A phenylalanine on a strand of the target, a DUF4825 domain-containing protein from Rossellomorea, marks a site where strand and helix residues together meet a 119-residue nanobody.

Target sequence: MKKMKRFALPLLLLLFAAGCSSYQDSEAKNVETLEYADLSGLEQTSLGDNSAVINTVTKLAGGEIPHKIEISSDVLQIKYDLAAYNEKNEKGSEYWYKPDKEQRNAALNSAILFTLVNNLNTVKISFIGETTKEYEFRREELANKLNTSFKSLDEKTYKKYKDAFAEN

Starting nanobody: QVQLQESGGGLVQSGGSLRLSCAASRNDVIFIERGWYRQAPGNQRELVASITLGGRTKYVDSVKGRFTISRDIAENTVYLQMNSLNPEDTAVYYCKGTIRDDFGNVSYWGKGTQVTVSS

All structures and binding outcomes here come from computation, not measurement. Numbering is sequential along each chain and follows no antibody scheme.

In the starting design, the binder's CDR3 residues Asn105 and Ser107 and framework Trp109 form backbone-to-backbone hydrogen bonds with target Glu136, Glu134 and Thr132, respectively. Binder Phe103 rests against that target phenylalanine, Phe137. Each variant is built on and compared with the baseline, the best design so far.

The first variant is p.Asn105Gln + p.Ser107Glu, at the binder residues paired with target Glu136 and Glu134. It is a large predicted loss for binding. No reliable pose emerges. A new carboxylate beside these glutamates may be repelled, but the replacements cannot be judged separately.

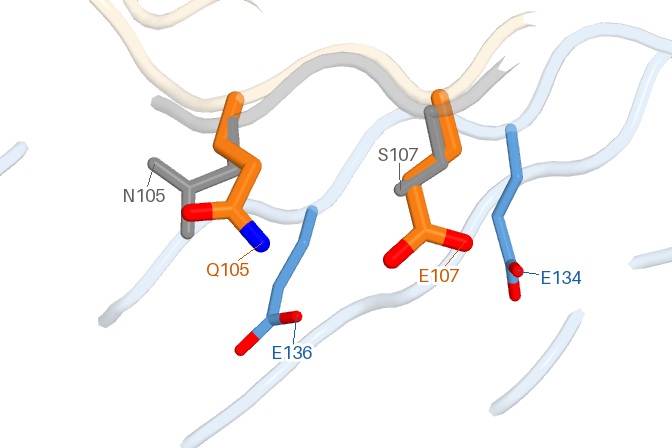
Binder p.Asn105Gln + p.Ser107Glu near target Glu134 and Glu136, with old side chains gray, new ones orange and target residues blue. These views use one predicted model apiece and draw its polar contacts as dashes; the description keeps to bonds found in a majority of the models.

In p.Val106Gly + p.Ser107Ile, the binder exchanges a CDR3 valine lying against target Lys133 and Tyr135, and the serine paired with Glu134. Seemingly, predicted affinity is far lower than the baseline's. The binder cannot be placed with confidence. Glycine removes packing surface and loosens the backbone, while isoleucine puts branched hydrocarbon beside acidic residues; either could contribute.

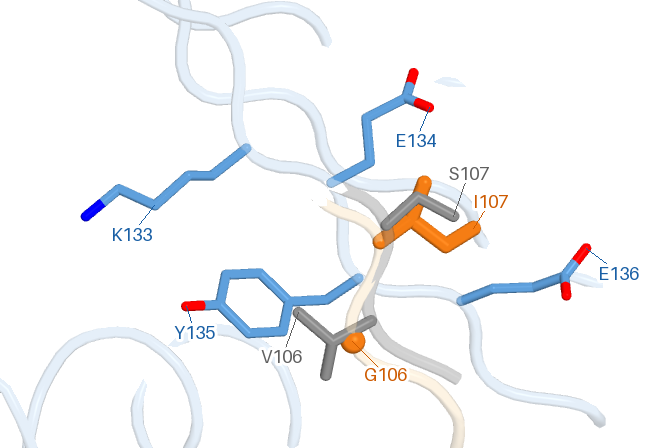
Binder p.Val106Gly + p.Ser107Ile along target Lys133 to Glu136.

The variant p.Phe103Arg + p.Tyr108Glu replaces two rings in the binder's CDR3, the first touching target Phe137, Leu142 and Phe165, the second Lys133. One would expect it to bind far more weakly than the baseline. Its position on the target is uncertain. Charged groups plausibly substitute poorly for aromatic packing, though neither replacement is isolated.

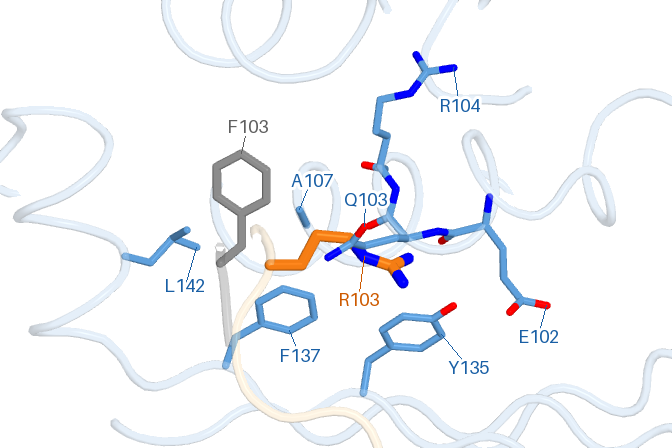
Binder p.Phe103Arg laid onto the earlier design's pose, near target Gln103, Tyr135, Phe137 and Leu142.

With p.Ser107Pro, the binder changes only at the residue paired with target Glu134, and its predicted affinity falls sharply. No dependable complex results. Proline lacks an amide hydrogen and restricts the backbone, so it probably interrupts the strand pairing.

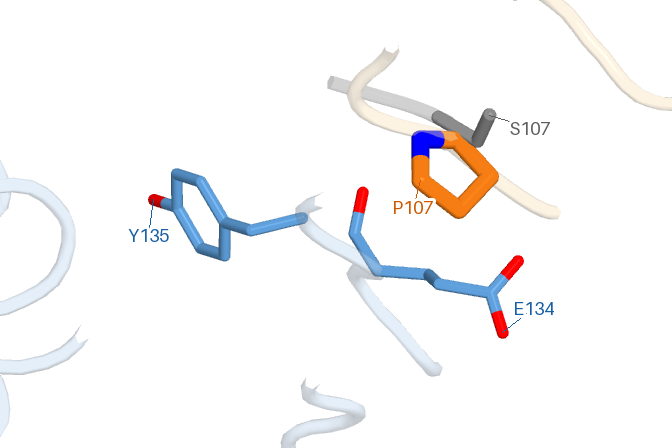
Binder p.Ser107Pro beside target Glu134 and Tyr135.

The replacement p.Ser107Ala removes the hydroxyl from the same serine opposite target Glu134. It is a predicted loss for binding. The backbone hydrogen bond survives, suggesting that the side chain also matters, perhaps because a hydroxyl suits these polar surroundings.

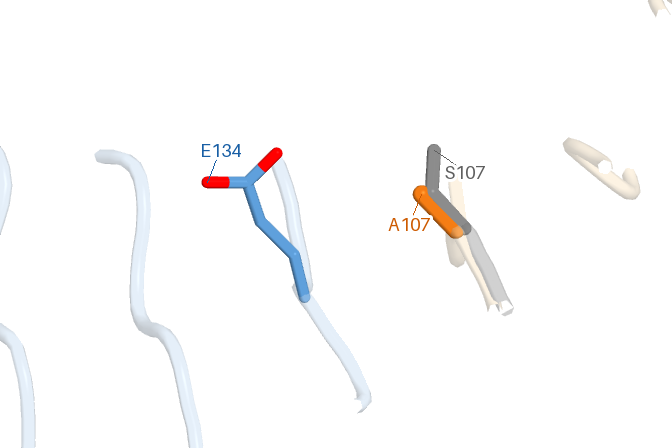
Binder p.Ser107Ala opposite target Glu134.

With p.Ser107Gln, the binder's partner for target Glu134 becomes longer while staying polar. Modelled affinity appears far lower than the baseline's. Glutamine keeps the backbone bond, so the contacts do not explain the drop; polarity alone seems insufficient.

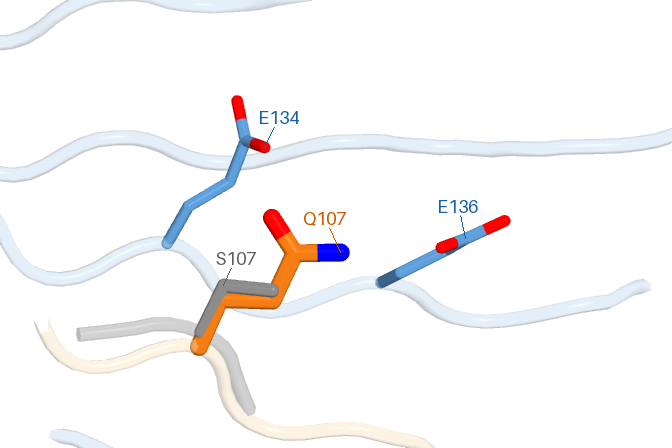
Binder p.Ser107Gln with target Glu134 and Glu136.

The variant p.Ser107Arg puts a positive charge in place of the serine bonded to target Glu134. One would expect it to bind more weakly than the baseline. Arginine retains the backbone bond and adds salt bridges to target Glu134 and Glu136. These may not repay the cost of desolvating and ordering a long, flexible side chain.

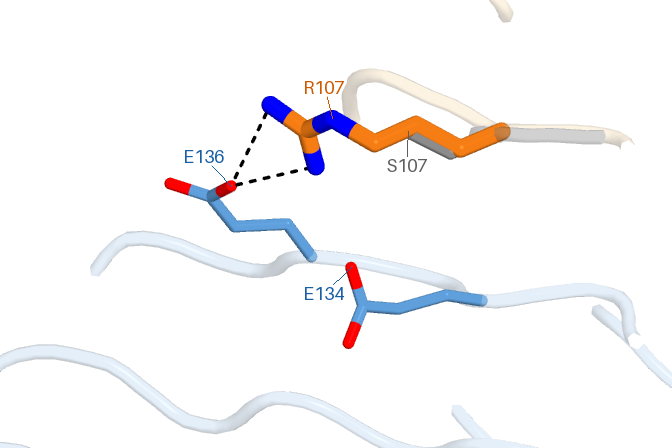
Binder p.Ser107Arg with target Glu134 and Glu136.

It is through p.Val106Trp that the binder is next modified, at the valine resting on target Lys133 and Tyr135, and its predicted affinity falls steeply. The model finds no convincing placement. The indole is probably too bulky for this spot and may hold the paired backbones apart.

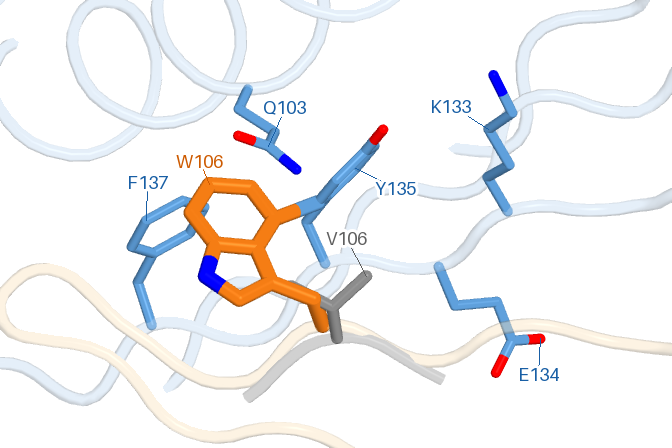
Binder p.Val106Trp near target Gln103, Lys133, Tyr135 and Phe137.

The replacement p.Phe103Met trades the binder ring touching target Phe137, Leu142 and Phe165 for a flexible, nonpolar chain. It is predicted to be roughly binding-neutral. Methionine meets target Gln103, Lys145 and Phe165, while binder Asp102 gains a salt bridge to Lys145. The new contacts may offset those lost. The starting design remains the baseline.

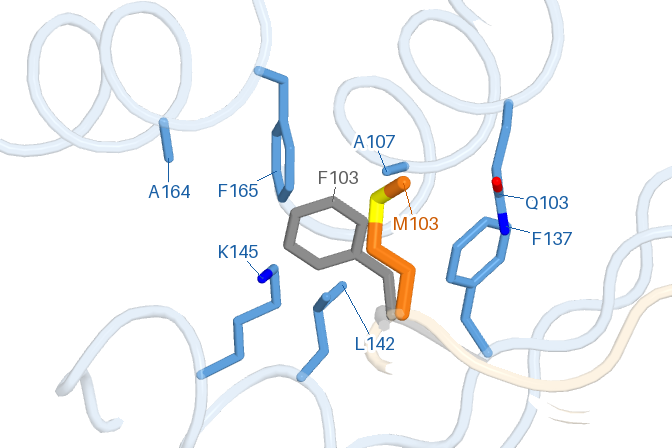
Binder p.Phe103Met among target Gln103, Phe137, Leu142, Lys145 and Phe165.

In p.Gly104Pro + p.Ser107Tyr, the binder exchanges a CDR3 glycine that only grazes target Glu136, and the serine paired with Glu134. Seemingly, this variant's computed affinity is higher than the baseline's, and both replacements are carried forward. Binder Pro104 lies against target Gln103 and Phe137. Binder Tyr107 keeps the backbone bond, rests on target Glu134 and Glu136, and hydrogen-bonds to the latter.

The pose also shifts. Binder framework Leu4 now touches target Thr131 and forms a backbone hydrogen bond with it, and binder Phe103 leaves target Phe165 and reaches Glu141. Binder Asp101 loses its hydrogen bond to target Gln103, and binder Val106 parts from target Lys133. Proline may stiffen the loop while adding nonpolar contact, and tyrosine may suit the glutamates by offering a broad ring with a polar tip. Neither can take the credit alone.

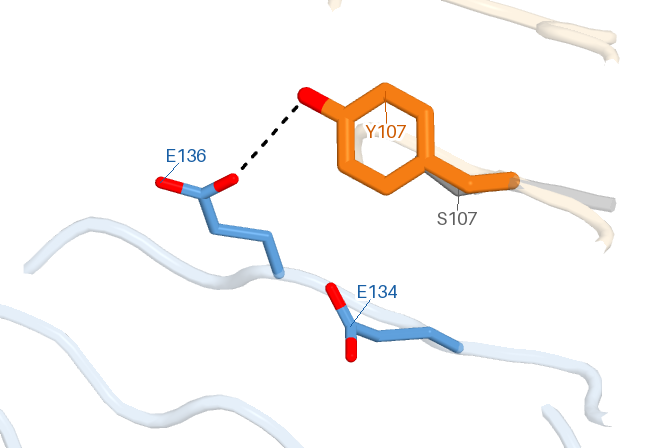
Binder p.Ser107Tyr with target Glu134 and Glu136.

The variant p.Phe103Tyr + p.Tyr108Glu alters the binder ring now set among target Phe137, Glu141, Leu142 and Lys145, and the one lying on target Thr131 and Lys133. One would expect it to bind far more weakly than the baseline. Binder Tyr103 keeps most of the old contacts, but binder Glu108 only skims target Thr131, Thr132 and Lys133. In the binder's framework, Leu4 lets go of target Thr131 and Lys111 loses a salt bridge to target Glu130. New interactions of binder Gln3, Asn105 and Val106 with target Thr131, Glu136 and Lys133, respectively, apparently do not compensate. Lost ring packing at binder position 108 is a plausible cause, though this pair alone cannot establish it.

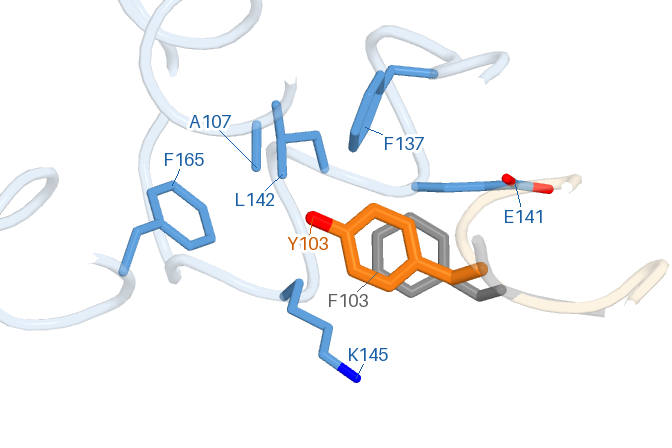
Binder p.Phe103Tyr, with the old binder laid onto the new pose, among target Phe137, Glu141, Leu142 and Lys145.

Through p.Tyr107Leu, the binder exchanges the tyrosine that covers target Glu134 and Glu136 and hydrogen-bonds to the latter, and its predicted affinity drops far below the baseline's. No trustworthy pose is found. Leucine offers neither a flat ring nor a hydroxyl, which suggests that hydrophobic bulk alone does not suit this acidic stretch.

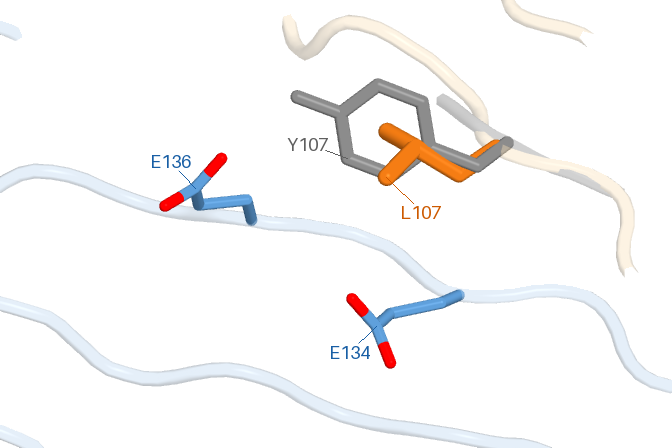
Binder p.Tyr107Leu beside target Glu134 and Glu136.

The replacement p.Asn105Arg changes the binder asparagine that pairs with the backbone of target Glu136 and leans against that residue. It is a predicted gain for binding and joins the baseline. Arginine preserves both contacts, extends along target Arg138 and forms a salt bridge with Glu141 on the helix, while binder Tyr107 loses its hydrogen bond to target Glu136. The added packing and charge pairing probably outweigh both that loss and the closeness of the positive charge on target Arg138.

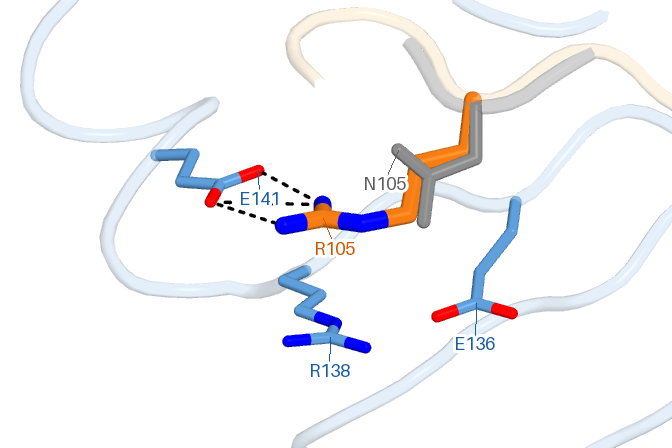
Binder p.Asn105Arg with target Glu136, Arg138 and Glu141.

In p.Pro104Arg, the binder exchanges the proline sitting against target Gln103 and Phe137. Modelled affinity seems lower than the baseline's. Arginine still touches Phe137 and hydrogen-bonds to Gln103, and binder Arg100 gains a salt bridge to target Glu141. Other contacts revert toward those of the starting design: binder Phe103 returns to target Phe165 and leaves Glu141, binder Val106 regains target Lys133, and binder Leu4 releases target Thr131. This suggests that the rigid proline helps hold the loop in the more favorable arrangement.

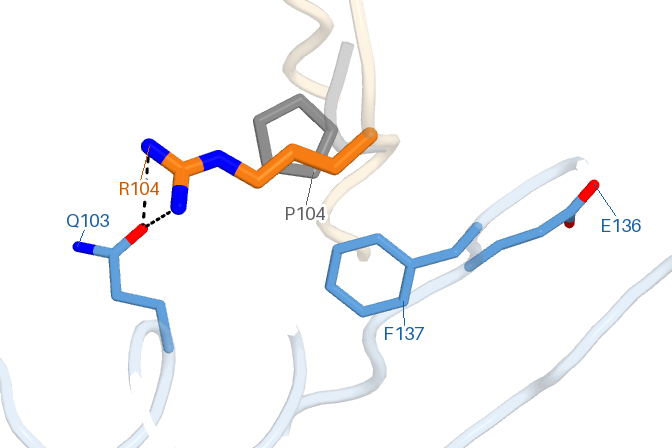
Binder p.Pro104Arg near target Gln103, Glu136 and Phe137.

On its own, p.Phe103Tyr adds a hydroxyl to the binder ring among target Phe137, Glu141, Leu142 and Lys145. One would expect this variant to bind about as tightly as the baseline, which keeps its phenylalanine. Tyrosine still meets target Phe137, Leu142 and Lys145, so the shared ring probably does the work. This tolerance points to p.Tyr108Glu as the likelier cause of the loss when the two are combined, although the baseline differs between those comparisons.

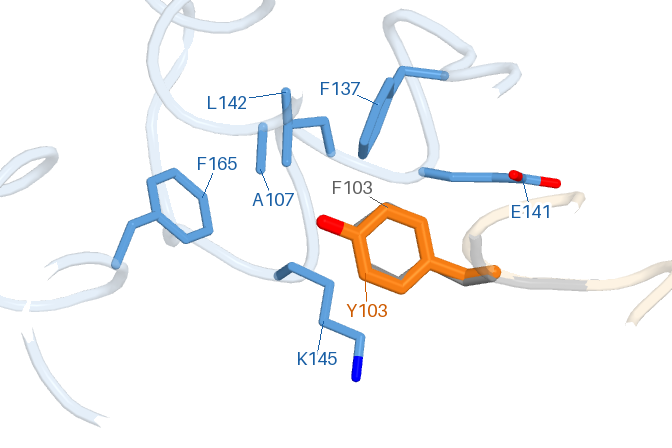
Binder p.Phe103Tyr among target Phe137, Glu141, Leu142 and Lys145.

With p.Val106Leu, the binder lengthens the side chain resting on target Tyr135, and its predicted affinity holds about steady. Leucine touches both Tyr135 and Lys133, and binder Arg100 gains a hydrogen bond to target Gln103. Meanwhile, binder Phe103 and Tyr107 lose their packing against target Glu141 and Glu134, respectively. There seems to be room for a modestly larger aliphatic residue, though not for tryptophan. The baseline retains valine.

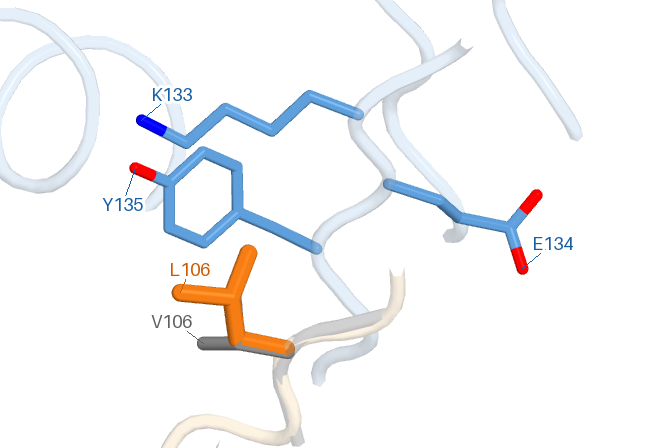
Binder p.Val106Leu beside target Lys133, Glu134 and Tyr135.

The variant p.Arg105Tyr + p.Tyr107Arg swaps two binder residues, the arginine bridging to target Glu141 and the tyrosine lying over target Glu134 and Glu136. It is a large predicted loss for binding. Both backbone bonds persist. Binder Tyr105 touches target Glu136 and Arg138 but cannot form the salt bridge, while binder Arg107 bridges to Glu134 and Glu136 in place of the ring packing. Binder Val106 regains target Lys133, and binder Leu4 no longer packs against target Thr131. The two effects cannot be separated, but the placement of ring and charge seems to matter more than simply adding salt bridges.

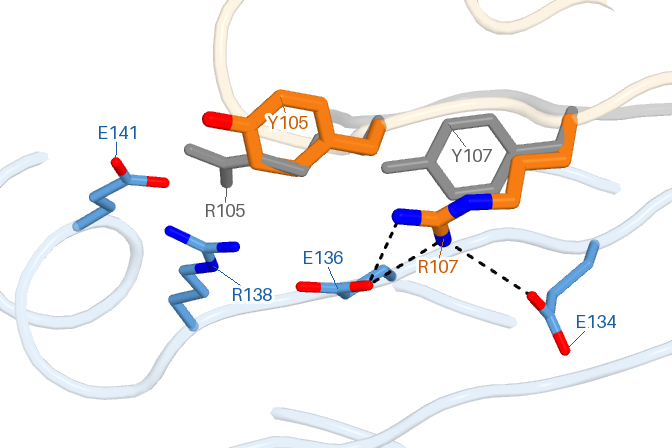
Binder p.Arg105Tyr + p.Tyr107Arg with target Glu134, Glu136, Arg138 and Glu141.

The best design overall carries p.Gly104Pro + p.Asn105Arg + p.Ser107Tyr. It is predicted to bind far better than the starting nanobody, and its interface is modelled with confidence.

Final nanobody: QVQLQESGGGLVQSGGSLRLSCAASRNDVIFIERGWYRQAPGNQRELVASITLGGRTKYVDSVKGRFTISRDIAENTVYLQMNSLNPEDTAVYYCKGTIRDDFPRVYYWGKGTQVTVSS

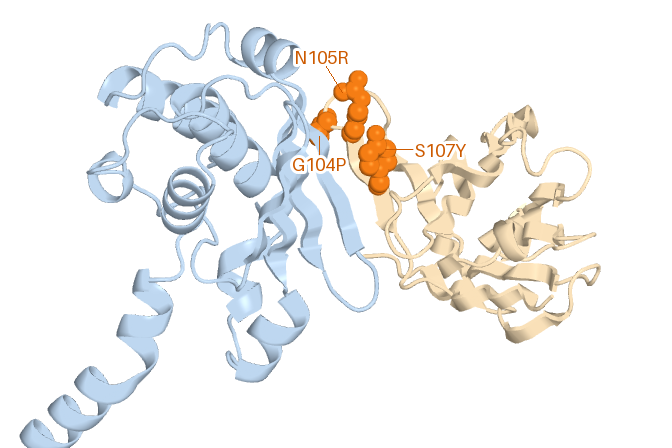
The whole final complex, with the target pale blue, the binder pale orange and the side chains that differ from the start as orange spheres.

Against this target, the predictions favor a binder that pairs with the strand, using the backbone of binder positions 105, 107 and 109 to meet target Glu136, Glu134 and Thr132. The binder's framework extends that interface, with Leu4 on target Thr131 and Lys111 bridging to target Glu130.

Within the binder's CDR3, they favor a large, mostly nonpolar residue at 103 near target Phe137 and Leu142, where tyrosine and methionine each roughly match phenylalanine. They prefer proline at 104, an arginine at 105 that reaches target Glu141, and valine or leucine at 106 against target Tyr135. Tyrosine is favored both at 107, across target Glu134 and Glu136, and at 108, where it lies on target Thr131 and Lys133 and hydrogen-bonds to the lysine.

The predictions argue against arginine at binder position 104, tryptophan at 106 and probably glutamate at 108, which appears only in paired replacements. Binder position 107 is especially selective: proline, alanine, glutamine, leucine and arginine all lower predicted affinity, the last despite forming salt bridges with the target's glutamates.